# Substitutions in a minibinder against a GST N-terminal domain-containing protein

The target, a GST N-terminal domain-containing protein or one domain of it: MESAETQSHVSIYTTPACHFCHMAKDFLKEKNISYTEYNVSEDQNKRAEMIDMTGQMGVPVIKIGDDIIIGFNEEKILELLNR

The starting design, a helical minibinder of 91 residues: SLANLSKIERIAAKGYQKEFLKFAKKKGLTEVTVEEAKRLHEEMIEDIKNGGYNHYDPDMLELHNEMAEIVFAEAEEQGAENFLEFAAKNQ

Computed backbone of the complex, before any changes:
Amino acid sequence: MESAETQSHVSIYTTPACHFCHMAKDFLKEKNISYTEYNVSEDQNKRAEMIDMTGQMGVPVIKIGDDIIIGFNEEKILELLNR
Amino acid sequence: SLANLSKIERIAAKGYQKEFLKFAKKKGLTEVTVEEAKRLHEEMIEDIKNGGYNHYDPDMLELHNEMAEIVFAEAEEQGAENFLEFAAKNQ
């Protein structure tokens, strides 16, 4: 049985006003990468989760499987997804 | 004071202290008074605004400032002479 070559799960933690968050989402869409978005300005539990994972309060935070990228870094995103 | 913080706010305050410690380490600092820490906070905020590793976001910047105010007040209340030791102890 061929397993679906599913990419690692991608989550992005954002706020509505976050300019780099919009850029990150546009990049993921352009690359046809599925992702789950958490709006940390409305979702207090996801905000706490983000801060607990990263030790800091900035967005975007992009989680790819067990790996975490703080900020928008295209090269790092592709590196983690192509492993 | 820390006693009046919600669970989420306590997590944020620890996050702020951790971020401050990283910033101080990057600058090679080992000892900082609370007064000096307040000035360094402004440098850290400028680094965030200028695209350090975190993108500037007005909503999250306000949280940074609120947590800094609470953390510095607590350090002053405890009579901390070295803010870096205070922050490290509260991790």

The site on the target includes the loop stretch G55, Q56, M57, G58, V59 and P60, along with loop residues T15, A17, C18, V40, S41, G71 and F72. Helices contribute F20, Q44, R47, A48, I51 and D52, and a strand contributes I70.

All structures and binding effects described here are model predictions, not experimental findings. Each mutant is made from the running best, which is initially the starting design, a binder with no reliable pose on the target.

## D57→F, D59→W and M67→W

Taken as a whole, this mutant is predicted to bind less tightly than the running best. It puts large aromatics at binder loop position 57 and at positions 59 and 67 in helix 3, removing two negative charges. Neither design has a dependable pose, so contacts cannot explain the decline, and the substitutions are dropped.

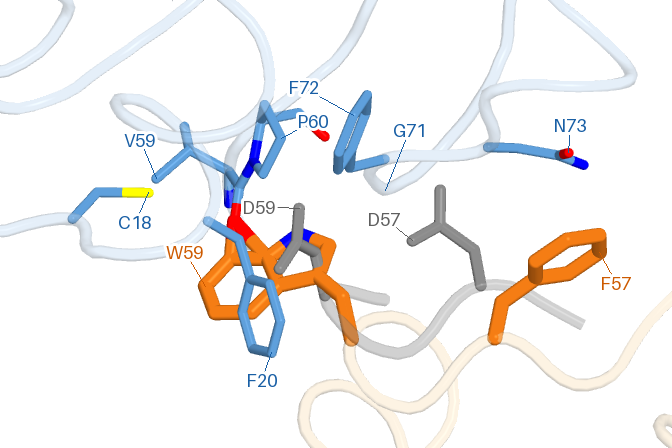
D57→F and D59→W near target C18, F20, V59 and F72, with the old binder laid onto the new pose, old side chains in gray, new ones in orange and target residues in blue. Only one of the repeated predictions is pictured each time, with dashes for its possible hydrogen bonds; a bond that most other predictions lack is treated as absent in the text.

## L63→P

For L63→P, the computed verdict is that binding is destabilized. The binder's placement is uncertain before and after. Proline lacks the backbone NH that a helix uses for hydrogen bonding, so it may disturb helix 3. L63 stays.

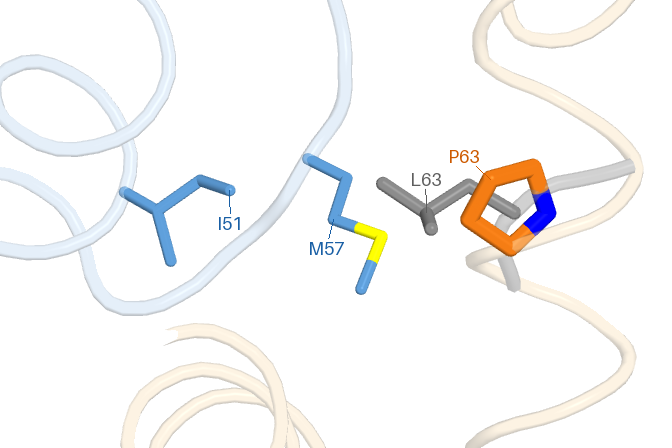
L63→P with target I51 and M57.

## A12→R, G15→P and H55→I

Set against the running best, this mutant is a weaker binder in the prediction, and it is discarded. Binder positions 12 and 15 lie in helix 1, and 55 lies in a loop. A proline within a helix is again a suspect, but there is no trustworthy pose and the three effects cannot be separated.

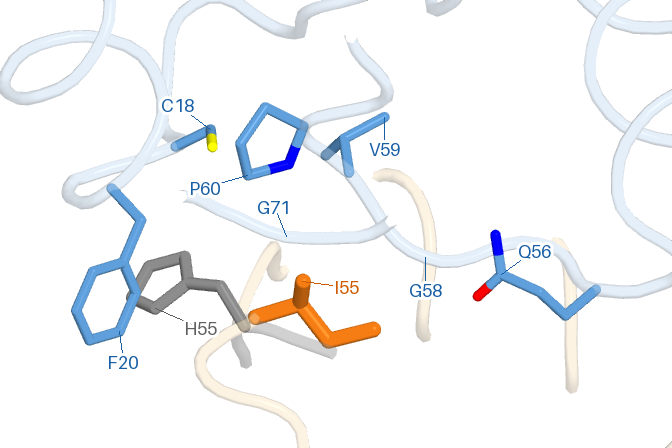
H55→I among target C18, F20, G58, V59 and P60.

## H64→L

Taken alone, H64→L is expected to leave binding about as tight as in the running best. Replacing a polar ring in binder helix 3 with an aliphatic side chain leaves the pose unresolved, and H64 is retained.

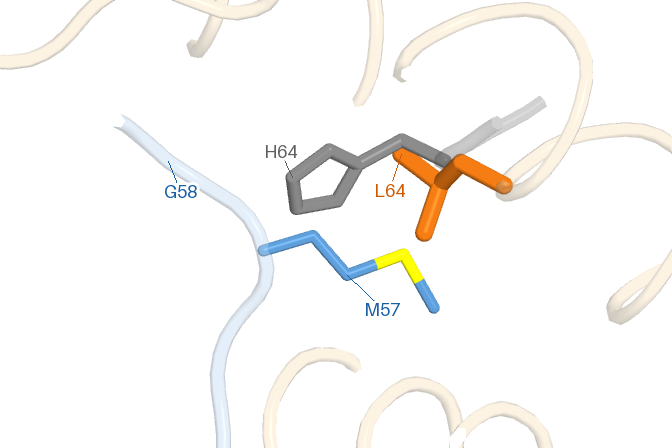
H64→L with target M57 and G58.

## K22→A and M60→G

The modelled effect of this pair is to destabilize binding, so neither is kept. The binder loses a charge in helix 1 and a hydrophobic side chain in helix 3. Glycine might also loosen that helix, though without a settled pose the cause remains open.

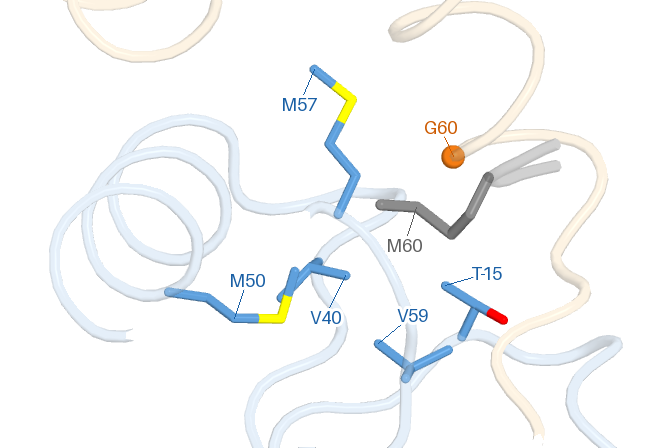
M60→G near target T15, V40, M50, M57 and V59.

## Q17→M

Compared with the running best, the Q17→M mutant is predicted to be a stronger binder, and it is carried forward. The binder now has a defined pose, yet M17, in helix 1, makes no lasting contact with the target. The benefit may be indirect, perhaps through the stability or packing of that helix.

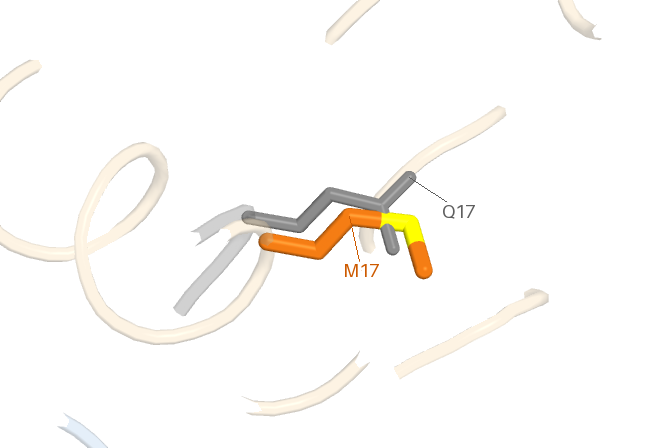
Q17→M, with no target residue close enough to be drawn.

## I8→Y

On its own, I8→Y gives tighter predicted binding, and the mutant becomes the running best. In binder helix 1, I8 rests against target Q44 and A48. Y8 keeps that packing and extends it to target N45, with which it also forms a hydrogen bond. Elsewhere, binder I11 loses touch with target D52, and binder N54 loses its hydrogen bond to target Q56.

Tyrosine offers a broad ring with a polar tip, which plausibly suits a helical surface where a small alanine sits among polar side chains.

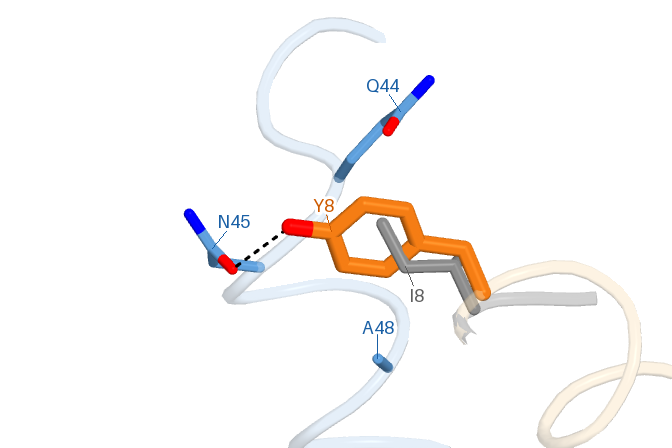
I8→Y beside target Q44, N45 and A48.

## I11→L

The predicted verdict on I11→L is strongly destabilizing for binding. Binder I11, also in helix 1, lies against target A48 and I51, whereas with leucine the binder can no longer be placed reliably. The two side chains have the same size and similar hydrophobicity but branch at different carbons, which suggests that this patch is sensitive to shape. I11 stays.

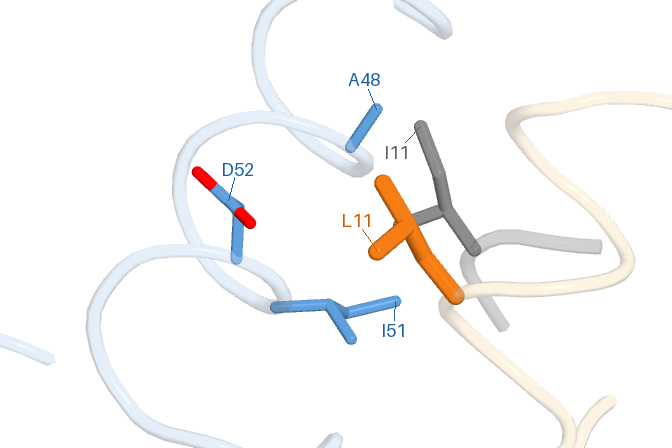
I11→L with target A48, I51 and D52.

## T33→S, Y53→E and D59→E

Against the running best, this mutant is computed to be a stronger binder, and all three substitutions are kept. Binder loop residue Y53 only grazes target I70 and G71, while E53 makes a main-chain hydrogen bond with the backbone of target F72. In helix 3, binder D59 touches target S41, and the longer E59 hydrogen-bonds to it. Loop position 33 has no persistent target contact in either form.

Binder I11 regains target D52, binder M60 trades target T15 and M57 for V40, and binder H64 loses target M57. Better reach at 59 or a better-seated loop at 53 could account for the gain, but neither is isolated.

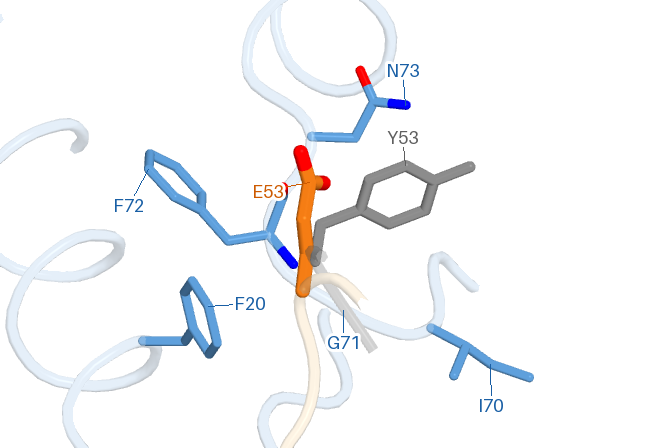
Y53→E near target F20, I70, G71 and F72.

## I48→K, N54→I and K89→R

Taken together, these substitutions are predicted to tighten binding, and they join the running best. Binder loop residue N54 hydrogen-bonds to target Q56, whereas I54 settles against target G58 and I70, a nonpolar surface suited to an aliphatic side chain. Binder positions 48 in helix 2 and 89 in helix 4 have no stable target contacts before or after.

Binder E19 gains a hydrogen bond to the backbone of target M57, and binder Y56 switches its hydrogen bond from that backbone to target Q56. Binder H55 gains packing against target V59, while binder M60 loses target V40. I54 is the only changed residue in steady contact, but its share of the gain is untested.

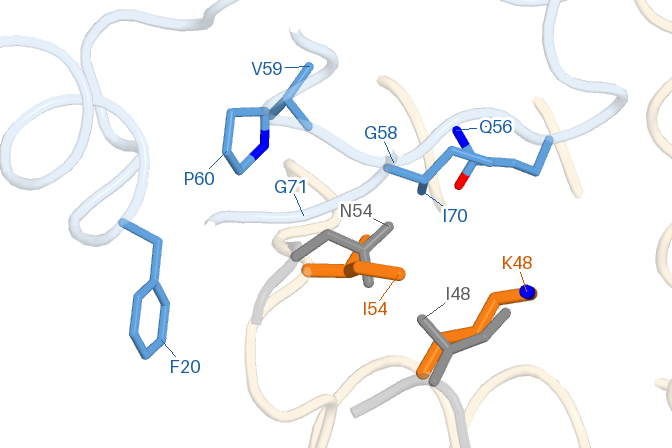
N54→I and I48→K, with target Q56, G58, V59 and I70 among the residues drawn.

## H55→E and E81→T

The computed verdict on this pair is a large destabilization of binding, and both are dropped. Binder H55 nestles against target C18 and V59 and pairs backbone to backbone with V59. E55 keeps that backbone bond and the C18 contact, but exchanges packing against V59 for target H19 and adds hydrogen bonds to the backbone of target H19 and F20. Binder loop position 81 makes no regular contact either way.

Binder E53 picks up a backbone bond with target F72 and binder I54 reaches target V59, but binder E19 loses its bond to target M57. The added polar contacts may fail to repay the lost ring packing and the cost of desolvating a carboxylate, although E81→T could also contribute.

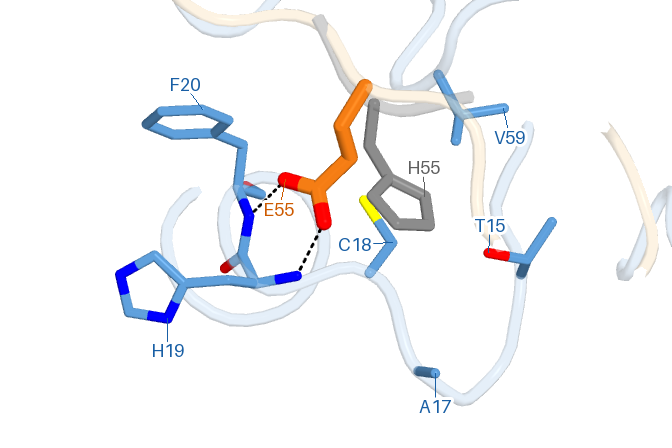
H55→E among target C18, H19, F20 and V59.

## N65→I

Set beside the running best, the N65→I mutant is a far weaker binder in the model. Neither side chain at this helix 3 position engages the target steadily, so local contacts do not explain the result. Binder E19 loses its bond to the target M57 backbone, and binder E59 loses a salt bridge with target R47, hinting at an indirect effect on how the helices sit. N65 stays.

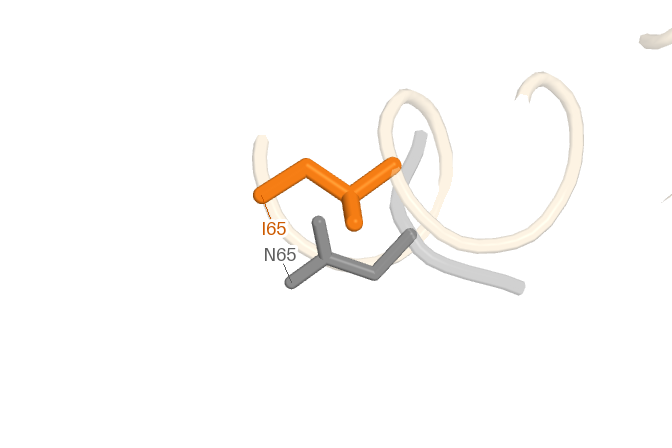
N65→I, with no target residue near enough to show.

## Y8→T

By itself, Y8→T is expected to make binding much less tight than in the running best. Binder Y8 covers target Q44, N45 and A48 and hydrogen-bonds to N45. T8 instead touches target I51 and hydrogen-bonds to target D52. Binder I11 also loses target A48, and binder E19 loses its bond to target M57.

A hydroxyl alone appears insufficient without the ring's reach and surface, and Y8 is retained.

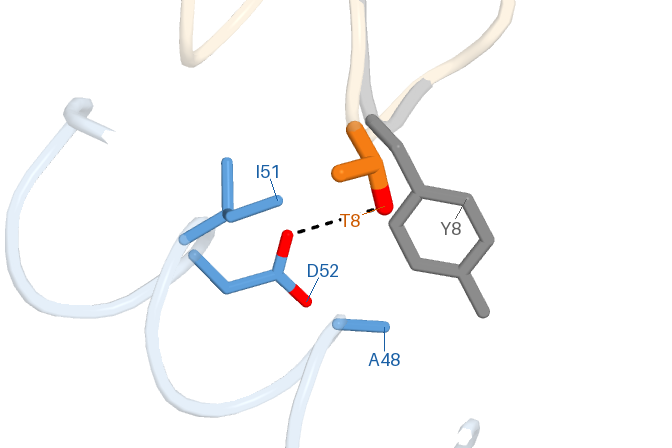
Y8→T with target A48, I51 and D52, the old binder laid onto the new pose.

## Y56→W

For Y56→W, the prediction is that binding is greatly destabilized. Binder loop residue Y56 lies over target M57 and G58 and hydrogen-bonds to target Q56. W56 touches Q56 and G58, losing both the hydrogen bond and the M57 contact.

The pose shifts as well. Binder A12 meets target I51 in place of binder I11, and binder E19 leaves target Q56 and M57 for T54 and G55. The bulkier indole probably cannot fit this loop without displacing the binder, and Y56 stays.

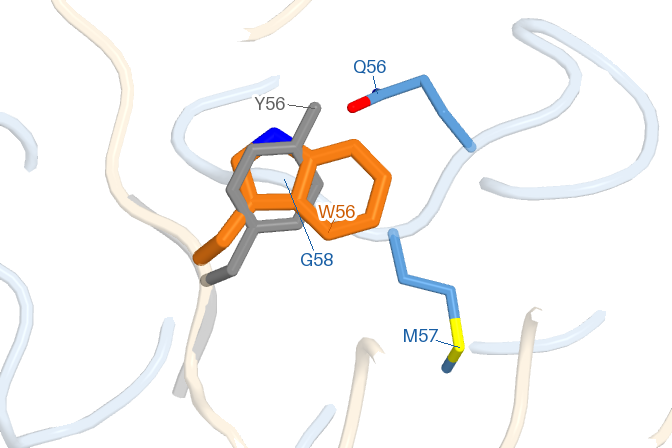
Y56→W beside target Q56, M57 and G58.

## E77→K and E85→A

Relative to the running best, this mutant is a stronger predicted binder, and both substitutions are carried forward. Binder positions 77 in helix 3 and 85 in helix 4 make no sustained target contact before or after. Binder Y8 moves its packing and hydrogen bond from target N45 to R47, and binder Y56 loses its hydrogen bond to target Q56.

The contacts give no clear explanation. Reducing the binder's negative charge may help against a target that is acidic overall.

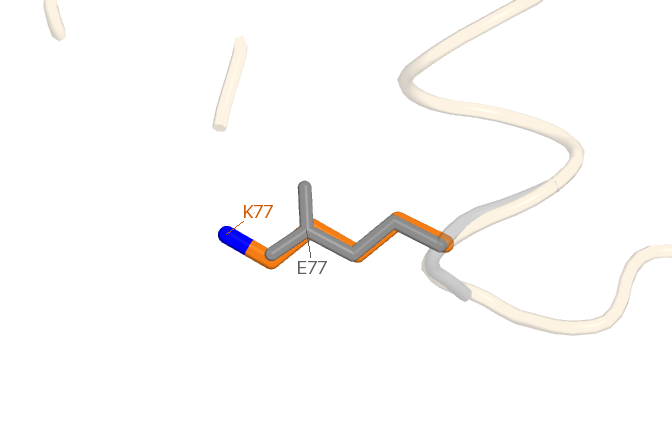
E77→K, with no target residue within drawing distance.

## Y8→I

Taken alone, Y8→I is predicted to bind much less tightly than the running best, and it is not kept. Binder Y8 spans target Q44, R47 and A48 and hydrogen-bonds to R47, whereas the restored isoleucine reaches only A48. Binder K18 also loses contact with target G55. As with threonine, a short β-branched side chain seems unable to cover this surface.

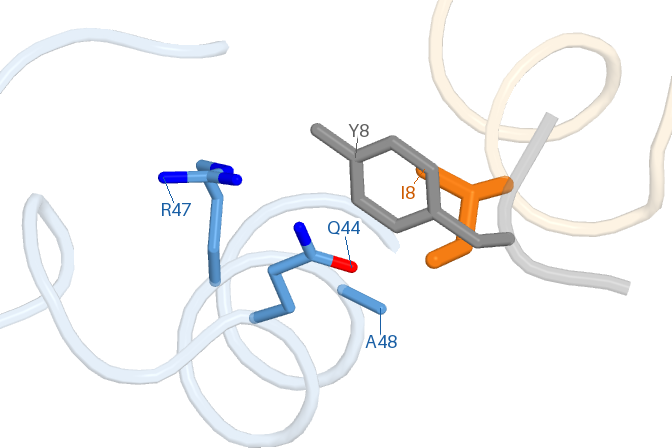
Y8→I with target Q44, R47 and A48.

## The final design

The best design overall is the mutant that adds E77→K and E85→A. It also carries I8→Y, Q17→M, T33→S, I48→K, Y53→E, N54→I, D59→E and K89→R. It is predicted to bind far better than the starting design, and its interface is modelled with confidence.

Final sequence: SLANLSKYERIAAKGYMKEFLKFAKKKGLTEVSVEEAKRLHEEMIEDKKNGGEIHYDPEMLELHNEMAEIVFAEAEKQGAENFLAFAARNQ

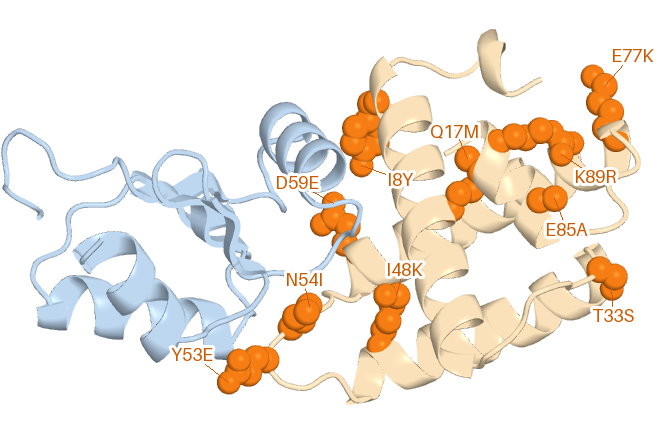
The whole final complex, with the target in pale blue, the binder in pale orange and side chains that differ from the start as orange spheres.

## What this target wants from a binder

Against the target helix spanning Q44 to D52, the predictions favor a long aromatic side chain with a polar tip at binder position 8 and a β-branched hydrophobic one at 11. Tyrosine outperforms isoleucine and threonine at 8, and isoleucine far outperforms leucine at 11.

Along the target loop from G55 to V59, they favor a binder loop with aliphatic I54 against target G58 and I70, the H55 ring against target C18 and V59, and Y56 over target M57 and G58. Of these, only position 56 is tested alone. Binder E19 hydrogen-bonds to the target M57 backbone, a contact that disappears in several of the poorest mutants, although E19 itself is never substituted.

The final model also pairs acidic binder E59 with target R47, sets hydrophobic binder M60 against target V40 and R47, and places binder L63 and H64 on target M57. Binder D57 hydrogen-bonds to target T15, while binder K18 and E53 touch target G55 and F20, respectively.

The predictions disfavor short side chains at binder position 8, leucine at 11, tryptophan at 56 and proline in helix 3. Both mutants that replace H55 also fare worse, though each carries other substitutions. Positions without steady target contact matter too, with methionine favored over glutamine at 17 and asparagine strongly favored over isoleucine at 65.